# Antibody recognition of a MarR-type protein

The target is an HTH marR-type domain-containing protein from Alphaproteobacteria.

Target sequence: MNMRELENIYPSILKTIRSDKKDLTERQKGVLLTVYLMEDLQTVKSLSKHLGVSKAAISRAIDTLESYGFIRRLPDKRDKRSIIVNKTVQGKVYIDNWNESLVNPTNN

Starting antibody Fv, numbered sequentially along each chain: VH: EVQLVQSGAEVKKPGSSVKVSCKASGGKFSHSIINWVRQAPGQGLEWMGGIAVKFGITNYAQKFQGRVTITADESTSTAYMELSSLRSEDTAVYFCARLMGNPTDEKIIWGQGTMVTVSS VL: QSVLTQPPSASGTPGLRVTISCSGSSSNIGRQDINWYQHLPGTAPKLLIHSDDKRASGVPDRFSGSKSGTSASLAISGLQSEDEADYYCAAFGYSPLSWVFGGGTKLTVL

Here is the predicted structure of the unmutated complex.
């Protein structure tokens, strides 16, 4: 009865494990999804506030995601001391594939 | 400054294979998507397939599935398209195209094209 | 085999307006951004319109794009002889990777 939600998620988890894609930590997933799903432009400060973790922890997650090509740091033209965390075409591939695996989990 | 340079023209016999290279300069090659598009004489533009470079995620147009292989080599910033079991109707100009930047303001850079002639 | 359908040809008079249509489905035009390319055979295509209605850098403002439902349109006002070319609508998908071109429209300037 209370396992239905886990049964719905389980095939998607298996699909991720069976793929060649990198496993992301929950913090990295949180940063990535915030950047791609929220309409507002994200900064290190906004991600730190939104996720409730230090700017240093956000910066480390961003380092990994940027090395994978899923996001990119850009100077904030409105505030030169601020860093915008932006989307990439490579990250769009990853996000859309992730979304598709949730919709069609049997395509493992 | 951002450029794609393709390998030179080729003449092939039916049944053989061709491998076209696409060397990228500028930008971060590993973070891009490389597509292959061809145009046969008197025909339209036809997408063959593409690769998201970093993790080698590929997809091919159904028409070419089983005959085309697209690869990328990050160490040389070069993508490759190999088409096997060539037929005369594969005579075309083959282009690589590099997609990069933010998906809401995408940048596309085209190679100069590679003429492949398939004749007996 | 393209799922984007264009008229195979169009013609226009210099100085007037011509419109080239692109018909698709909710799974392509309805979900994906439409680009328009100008193409002279044997050369690389030139991007005219991206994101449905945004002109690429260096493209004259007499070129415009629009999208409604499952249809997209390229309009060329003040038609000039150098506008004689092939024109393609295209849609790019990220999952799975796909790049669908329309069949192309050969524009003749009379």
């Amino acid at each position: 009865m209370n396992m239905r939600e886990l049964e719905n998620i389980y095939p998607s988890i298996l699909k991720t494990i069976r793929s060649d894609k990198k496993d992301l930590t929950e913090r990295q997933k949180g940063v990535l999804l915030t950047v791609y799903l929220m309409e507002d432009l994200q900064t290190v400060k906004s991600l730190s506030k939104h996720l409730g973790v230090s700017k240093a922890a956000i910066s480390r997650a961003i380092d990994t995601l940027e090395s994978y090509g899923f996001i990119r740091r850009l100077p904030d033209k409105r505030d030169k001391r601020s860093i915008i965390v932006n989307k990439t075409v490579q990250g769009k591939v990853y996000i859309d594939n992730w979304n598709e695996s949730l919709v069609n989990p049997t395509n493992n | 400054e951002v450029q794609l340079v393709q390998s030179g023209a080729e003449v092939k016999k039916p049944g053989s294979s061709v491998k076209v290279s696409c060397k990228a300069s500028g930008g971060k090659f590993s973070h891009s998507i490389i597509n292959w598009v061809r145009q046969a004489p008197g025909q339209g533009l036809e997408w063959m397939g593409g690769i998201a470079v970093k993790f080698g995620i590929t997809n091919y147009a159904q028409k070419f599935q089983g005959r085309v292989t697209i690869t990328a080599d990050e160490s040389t910033s070069t993508a490759y398209m190999e088409l096997s079991s060539l037929r005369s109707e594969d005579t075309a100009v083959y282009f690589c195209a590099r997609l990069m930047g933010n998906p809401t303001d995408e940048k596309i850079i085209w190679g100069q094209g590679t003429m492949v002639t398939v004749s007996s | 085999q393209s799922v984007l359908t264009q008229p195979p040809s169009a013609s226009g008079t210099p100085g007037l307006r011509v419109t080239i249509s692109c018909s698709g489905s909710s799974s392509n035009i309805g979900r994906q951004d439409i680009n328009w390319y100008q193409h002279l055979p044997g050369t690389a295509p030139k991007l005219l319109i991206h994101s449905d209605d945004k002109r690429a850098s260096g493209v004259p403002d007499r070129f415009s794009g629009s999208k409604s439902g499952t249809s997209a349109s390229l309009a060329i006002s003040g038609l000039q002889s150098e506008d004689e070319a092939d024109y393609y609508c295209a849609a790019f998908g990220y999952s799975p990777l796909s790049w669908v071109f329309g069949g192309g429209t050969k524009l003749t300037v009379l």

All structures and outcomes here are computed predictions, not measurements of binding.

## The heavy-chain loops and target Val89

The first mutant combines heavy-chain Lys54Thr and Ile57Leu in CDR-H2 with Pro103Leu in CDR-H3. Lys54 hydrogen-bonds to the target's Ser67 backbone and rests against Tyr68 and Gln90, Ile57 meets Val93, and Pro103 lies along Lys87, Thr88, Val89 and Lys92.

By the model, this mutant is more likely to bind, and it becomes the working design. Thr54 hydrogen-bonds to the target's Gln90 and the Tyr68 backbone, while Leu57 shifts to Asn97. Leu103 keeps proline's neighbors and adds a backbone hydrogen bond to Lys87. Unlike proline, leucine has an amide hydrogen to donate, which may help, though the credit cannot be divided among the substitutions.

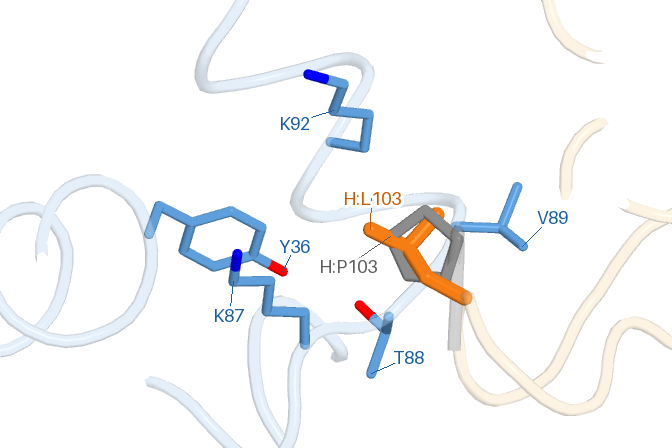
Heavy-chain Pro103Leu beside target Lys87, Thr88, Val89 and Lys92, with the old side chain gray, the new one orange and target residues blue. Dashes in these pictures mark polar contacts in a single prediction; the text follows the consensus of the predictions, so the two can differ.

Heavy-chain Gly101Tyr and Asn102Arg come next, with light-chain Tyr94Gly in CDR-L3. Gly101 forms a backbone hydrogen bond with the target's Val89, Asn102 grazes the surface around Arg72 and Asn86, and Tyr94 covers Lys92, Val93 and Asp96.

The model finds this mutant far less likely to bind. Tyr101 touches the target's Thr88 and Val89, but the backbone bonds from heavy-chain positions 101 and 103 disappear. Arg102 only brushes the target's Arg72, and Gly94 makes no lasting contact. Added bulk may displace CDR-H3 just as the light chain loses its aromatic contact.

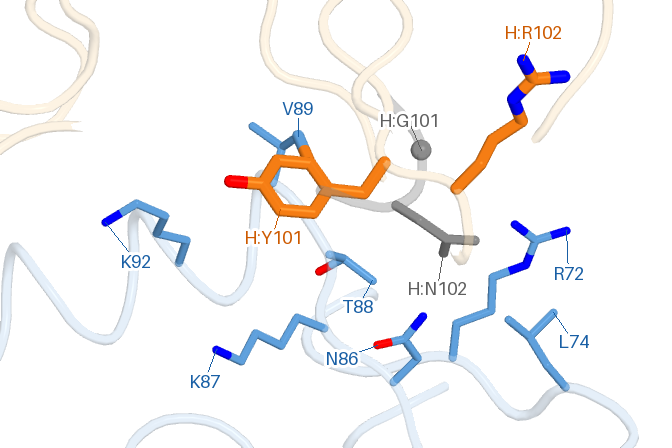
Heavy-chain Gly101Tyr and Asn102Arg near target Arg72, Asn86, Thr88 and Val89.

Heavy-chain Ala52Leu and Phe55Tyr enlarge neighboring CDR-H2 residues. Ala52 scarcely reaches the target's Val93, whereas Phe55 nestles among Lys21, Phe70, Gln90, Val93 and Tyr94.

Binding becomes much less likely, by the model, and no reliable pose emerges. Leucine may crowd the loop, or the largely nonpolar site may have no place for a hydroxyl.

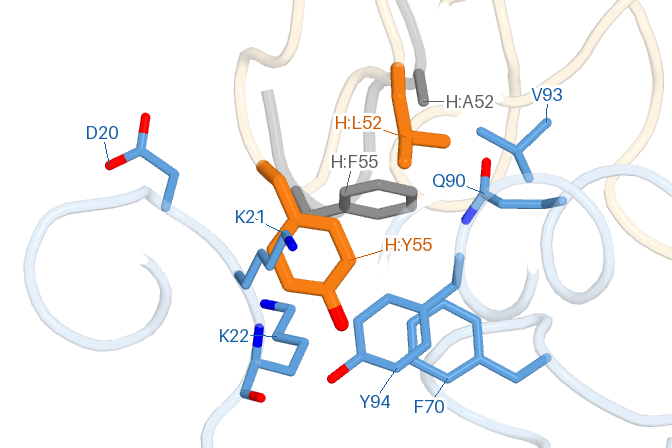
Heavy-chain Phe55Tyr and Ala52Leu, overlaid on the earlier pose, near target Lys21, Phe70, Val93 and Tyr94.

In CDR-H3, heavy-chain Gly101Pro and Leu103Met replace the residues whose backbones bond to the target's Val89 and Lys87, respectively.

This mutant is also far less likely to bind, by the model, which cannot place it with confidence. Proline restricts the backbone and lacks an amide hydrogen, making it the more plausible cause, although methionine is not tested separately.

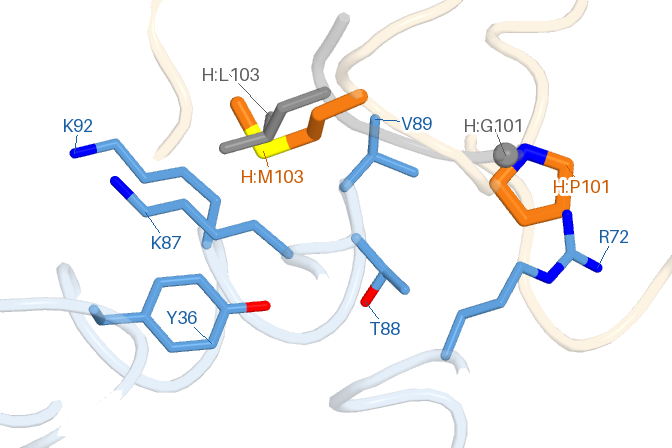
Heavy-chain Leu103Met and Gly101Pro beside target Lys87, Thr88, Val89 and Lys92.

Heavy-chain His31Thr, in CDR-H1, is paired with Phe55Ser. His31 lies against the target's Ser67, Tyr68 and Gly69, hydrogen-bonding to the backbone there, while Phe55 occupies the site beside Phe70 and Tyr94.

The model rates binding far less likely and offers no dependable pose. Small polar side chains probably cannot replace the reach of histidine or the nonpolar surface of phenylalanine.

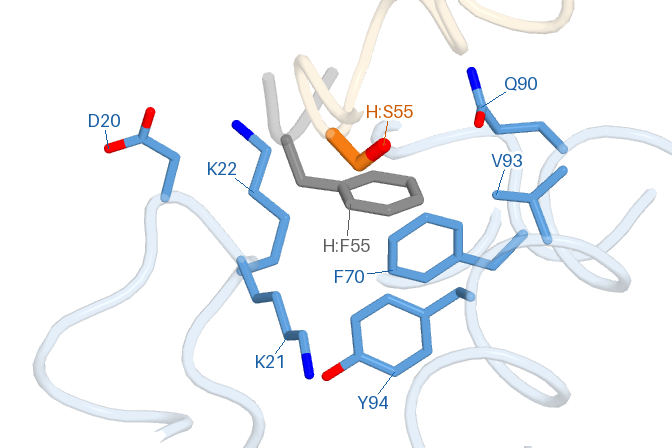
Heavy-chain Phe55Ser near target Lys21, Phe70, Val93 and Tyr94.

## The Arg72 patch and its neighbors

Heavy-chain Asn102Asp and Thr104Asp add negative charge to CDR-H3. Asn102 sits loosely over the target's Arg72, Leu74 and Asn86, and Thr104 has no consistent partner.

The resulting mutant is more likely to bind, by the model, and takes over as the working design. Asp102 forms a salt bridge with the target's Arg72, and both aspartates hydrogen-bond to Asn86. Aspartate is nearly the same shape as asparagine, so it plausibly adds attraction without disturbing the loop.

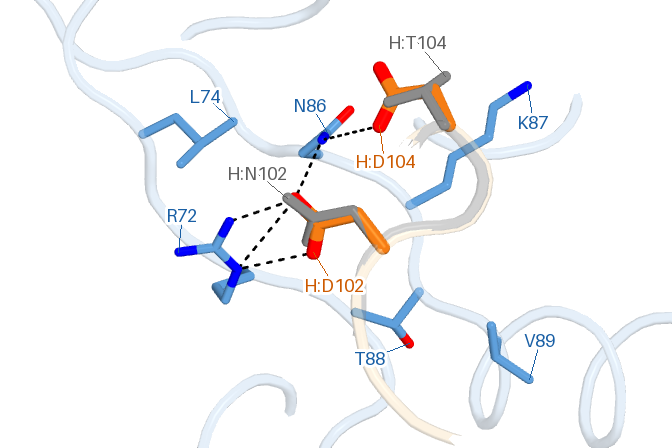
Heavy-chain Asn102Asp and Thr104Asp near target Arg72, Leu74 and Asn86.

Heavy-chain Thr54Gly accompanies light-chain Tyr94Phe. Thr54 touches the target's Lys22, Tyr68 and Phe70 and bonds to Gln90 and the Tyr68 backbone, while Tyr94 lies over Lys92, Val93 and Asp96.

By the model, the mutant is about as likely to bind as the working design, which is retained. Gly54 uses its backbone to hydrogen-bond with the target's Lys22 and Gln90, and Phe94 keeps tyrosine's contacts while adding Val89. Neither hydroxyl appears essential.

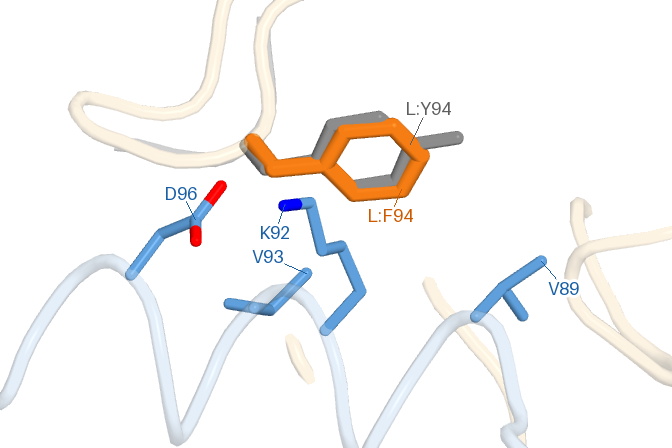
Light-chain Tyr94Phe against target Val89, Lys92, Val93 and Asp96.

The next substitutions are heavy-chain Ser32Ile and Asp102Tyr. Ser32, in CDR-H1, lightly touches the target's Gln90, and Asp102 engages Arg72 and Asn86.

The mutant proves far less likely to bind, by the model, and its position on the target is uncertain. Tyrosine cannot form the salt bridge, but crowding by either larger side chain could also be responsible.

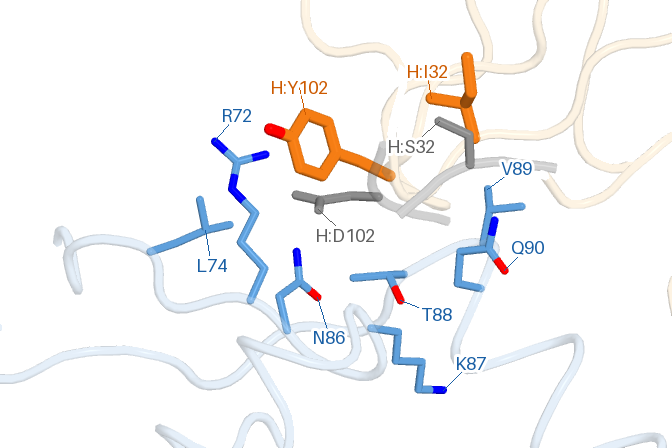
Heavy-chain Asp102Tyr and Ser32Ile near target Arg72, Asn86 and Gln90.

Heavy-chain Asp102Leu is then tried with Leu103Ile. Asp102 holds the salt bridge to the target's Arg72, and Leu103 runs along Lys87, Thr88, Val89 and Lys92.

The modelled likelihood of binding hardly moves, so the working design stands. Leu102 settles against the target's Arg72, Leu74 and Asn86, and Ile103 preserves its predecessor's contacts, although heavy-chain Asp104 loses its bond to Asn86. Nonpolar packing apparently can compensate for the missing salt bridge.

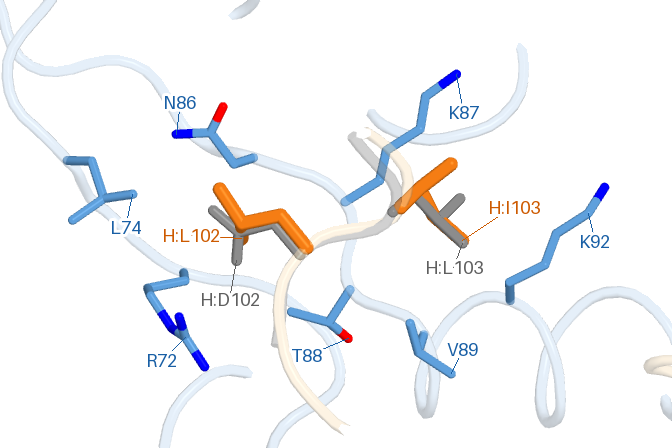
Heavy-chain Leu103Ile and Asp102Leu beside target Arg72, Leu74, Asn86 and Lys87.

Heavy-chain Asp102Asn removes the charge facing the target's Arg72, while Glu106Ile replaces a CDR-H3 residue that rests on Val89.

This mutant is less likely to bind, by the model. Ile106 still meets the target's Val89, but Asn102 only skims its patch, and heavy-chain Thr54 loses touch with Phe70. Position 102 is the likelier cause, since asparagine supplies neither aspartate's charge nor leucine's packing.

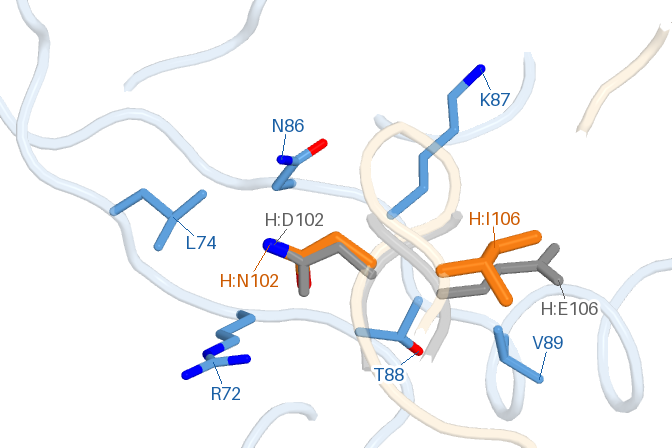
Heavy-chain Asp102Asn and Glu106Ile near target Arg72, Asn86 and Val89.

Heavy-chain His31Gln and Asp102Arg alter separate loops. His31 bonds to the backbone of the target's Ser67 and Gly69, and Asp102 pairs with Arg72.

By the model, binding is far less likely. Gln31 touches the target's Gly69 and Gln90 without histidine's hydrogen bonds. Arg102 lies against Arg72, Leu74 and Asn86, bringing positive charges together. Repulsion and lost bonds probably both contribute.

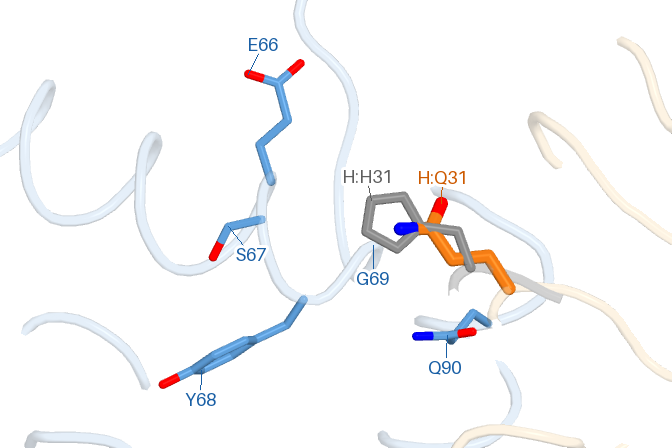
Heavy-chain His31Gln near target Ser67, Tyr68, Gly69 and Gln90.

## CDR-L3, CDR-H3 and the helix from Val89 to Glu100

Heavy-chain Ser32Val is combined with light-chain Ser95Pro and Leu97Thr. Ser32 is at the fringe of the target's Gln90, Ser95 contacts Asp96 and Asn97, and Leu97 leans on Val93.

The model judges this mutant much less likely to bind and finds no convincing pose. Proline may reshape CDR-L3, threonine offers less nonpolar surface, and valine may crowd CDR-H1. Their effects cannot be separated.

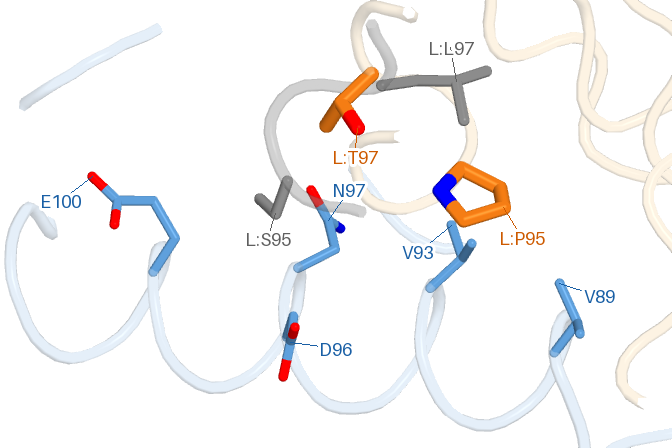
Light-chain Ser95Pro and Leu97Thr, overlaid on the earlier pose, near target Val93, Asp96 and Asn97.

Heavy-chain Gly101Ala and Asp102Ser place small side chains in CDR-H3, where Gly101 bonds to the target's Val89 backbone and Asp102 to Arg72 and Asn86.

The mutant is far less likely to bind, by the model, with no trustworthy pose. Serine gives up the salt bridge. Because tyrosine and proline at position 101 also accompany large setbacks, even a methyl group may be too much there.

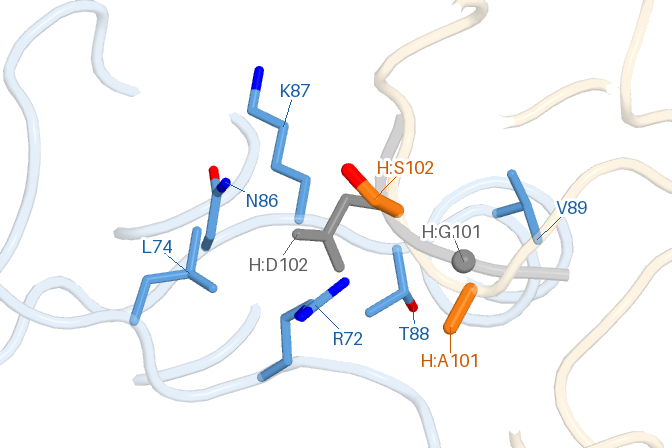
Heavy-chain Asp102Ser and Gly101Ala near target Arg72, Asn86 and Val89.

Heavy-chain Glu106Ile returns, now with light-chain Pro96Lys. Glu106 lies against the target's Val89, and Pro96 has no persistent contact.

By the model, this pairing is more likely to bind, and it becomes the working design. Ile106 keeps the Val89 contact, Lys96 reaches the target's Glu100, and light-chain Ser95 gains a backbone hydrogen bond to Asn97. Heavy-chain Thr54 and Asp104 lose their bonds to Tyr68 and Asn86, respectively.

Isoleucine suits a nonpolar partner and lysine an acidic one, although no salt bridge is seen. The result also supports the inference that Asp102Asn caused the decline in the earlier Glu106Ile mutant.

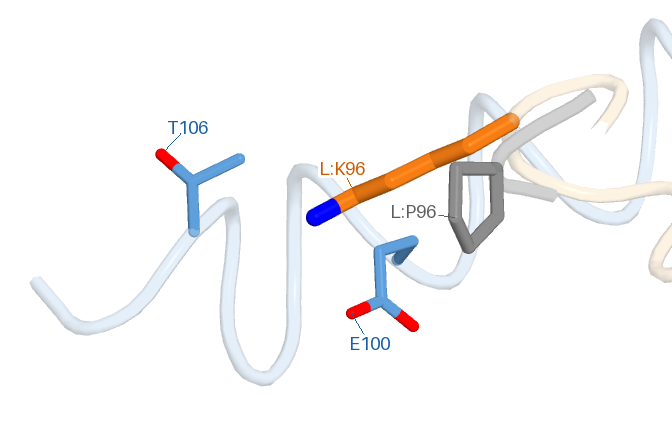
Light-chain Pro96Lys near target Glu100 and Thr106.

## The heavy-chain margins

Heavy-chain Ser30Leu, His31Asn and Leu57Tyr are introduced together. The Ser30 backbone bonds to the target's Gln90, His31 engages the stretch from Ser67 to Gly69, and Leu57 touches Asn97.

The mutant is about equally likely to bind, by the model, and is not carried forward. Leu30 and Asn31 make only faint contact, while Tyr57 keeps the target's Asn97 and extends to Asn108. Heavy-chain Ile33 gains contact with Val89 and Gln90. Such gains may offset the weaker CDR-H1 bonding, so histidine is not indispensable in every setting.

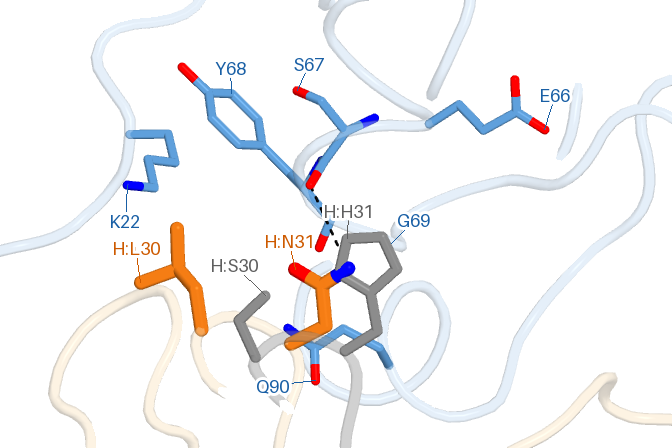
Heavy-chain His31Asn and Ser30Leu near target Ser67, Tyr68, Gly69 and Gln90.

Heavy-chain Met100Trp is paired with light-chain Trp99Thr. Met100 just grazes the target's Val89, and Trp99 has no stable contact with the target.

The model sees binding as essentially no more or less likely, leaving the working design in place. Trp100 is as peripheral as methionine, and Thr99 stays clear of the target, which probably explains why such large changes in size matter so little.

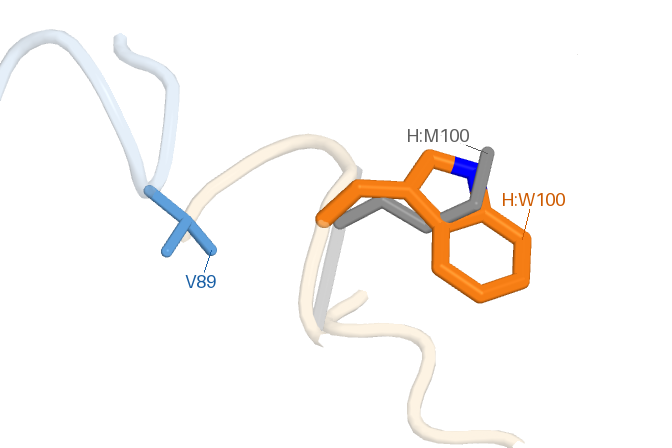
Heavy-chain Met100Trp near target Val89.

## The complete interface

The best design carries heavy-chain Lys54Thr, Ile57Leu, Asn102Asp, Pro103Leu, Thr104Asp and Glu106Ile, plus light-chain Pro96Lys. By the model, it is far more likely to bind than the starting antibody, and its interface is predicted with confidence.

Final sequence: VH: EVQLVQSGAEVKKPGSSVKVSCKASGGKFSHSIINWVRQAPGQGLEWMGGIAVTFGLTNYAQKFQGRVTITADESTSTAYMELSSLRSEDTAVYFCARLMGDLDDIKIIWGQGTMVTVSS VL: QSVLTQPPSASGTPGLRVTISCSGSSSNIGRQDINWYQHLPGTAPKLLIHSDDKRASGVPDRFSGSKSGTSASLAISGLQSEDEADYYCAAFGYSKLSWVFGGGTKLTVL

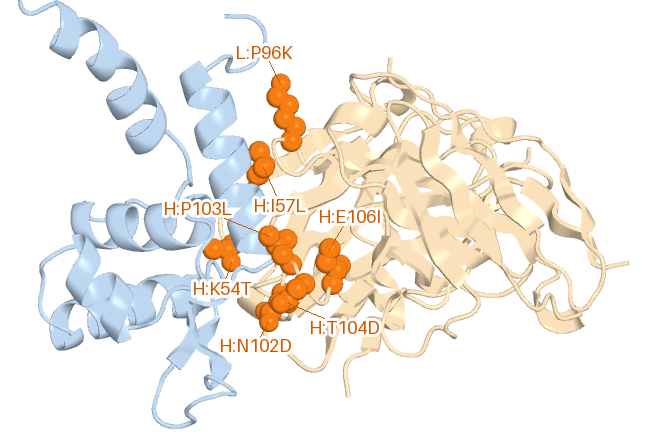
The final complex, with the target pale blue, the antibody pale orange and side chains that differ from the start as orange spheres.

The predictions favor a CDR-H3 whose backbone pairs with the target's Lys87 and Val89, using glycine at heavy-chain 101 and leucine or isoleucine at 103. Heavy-chain 102 does best with aspartate facing the target's Arg72, or with leucine packing over the same patch.

Around the target's Val89 and Val93, the predictions favor nonpolar surface from heavy-chain Phe55 and Ile106, light-chain Leu97, and an aromatic ring at light-chain 94. Polar contacts surround this center. Heavy-chain His31 meets the target's Ser67 and Gly69 backbone, a small residue at heavy-chain 54 bonds to Gln90, and light-chain Ser95 and Lys96 meet Asn97 and Glu100.

The predictions argue against any side chain at heavy-chain 101, arginine at 102, added bulk at 32 or 52, and replacing Phe55, as well as against removing the ring at light-chain 94 or placing proline at 95. Because every mutant combines substitutions, these preferences remain inferences about individual positions.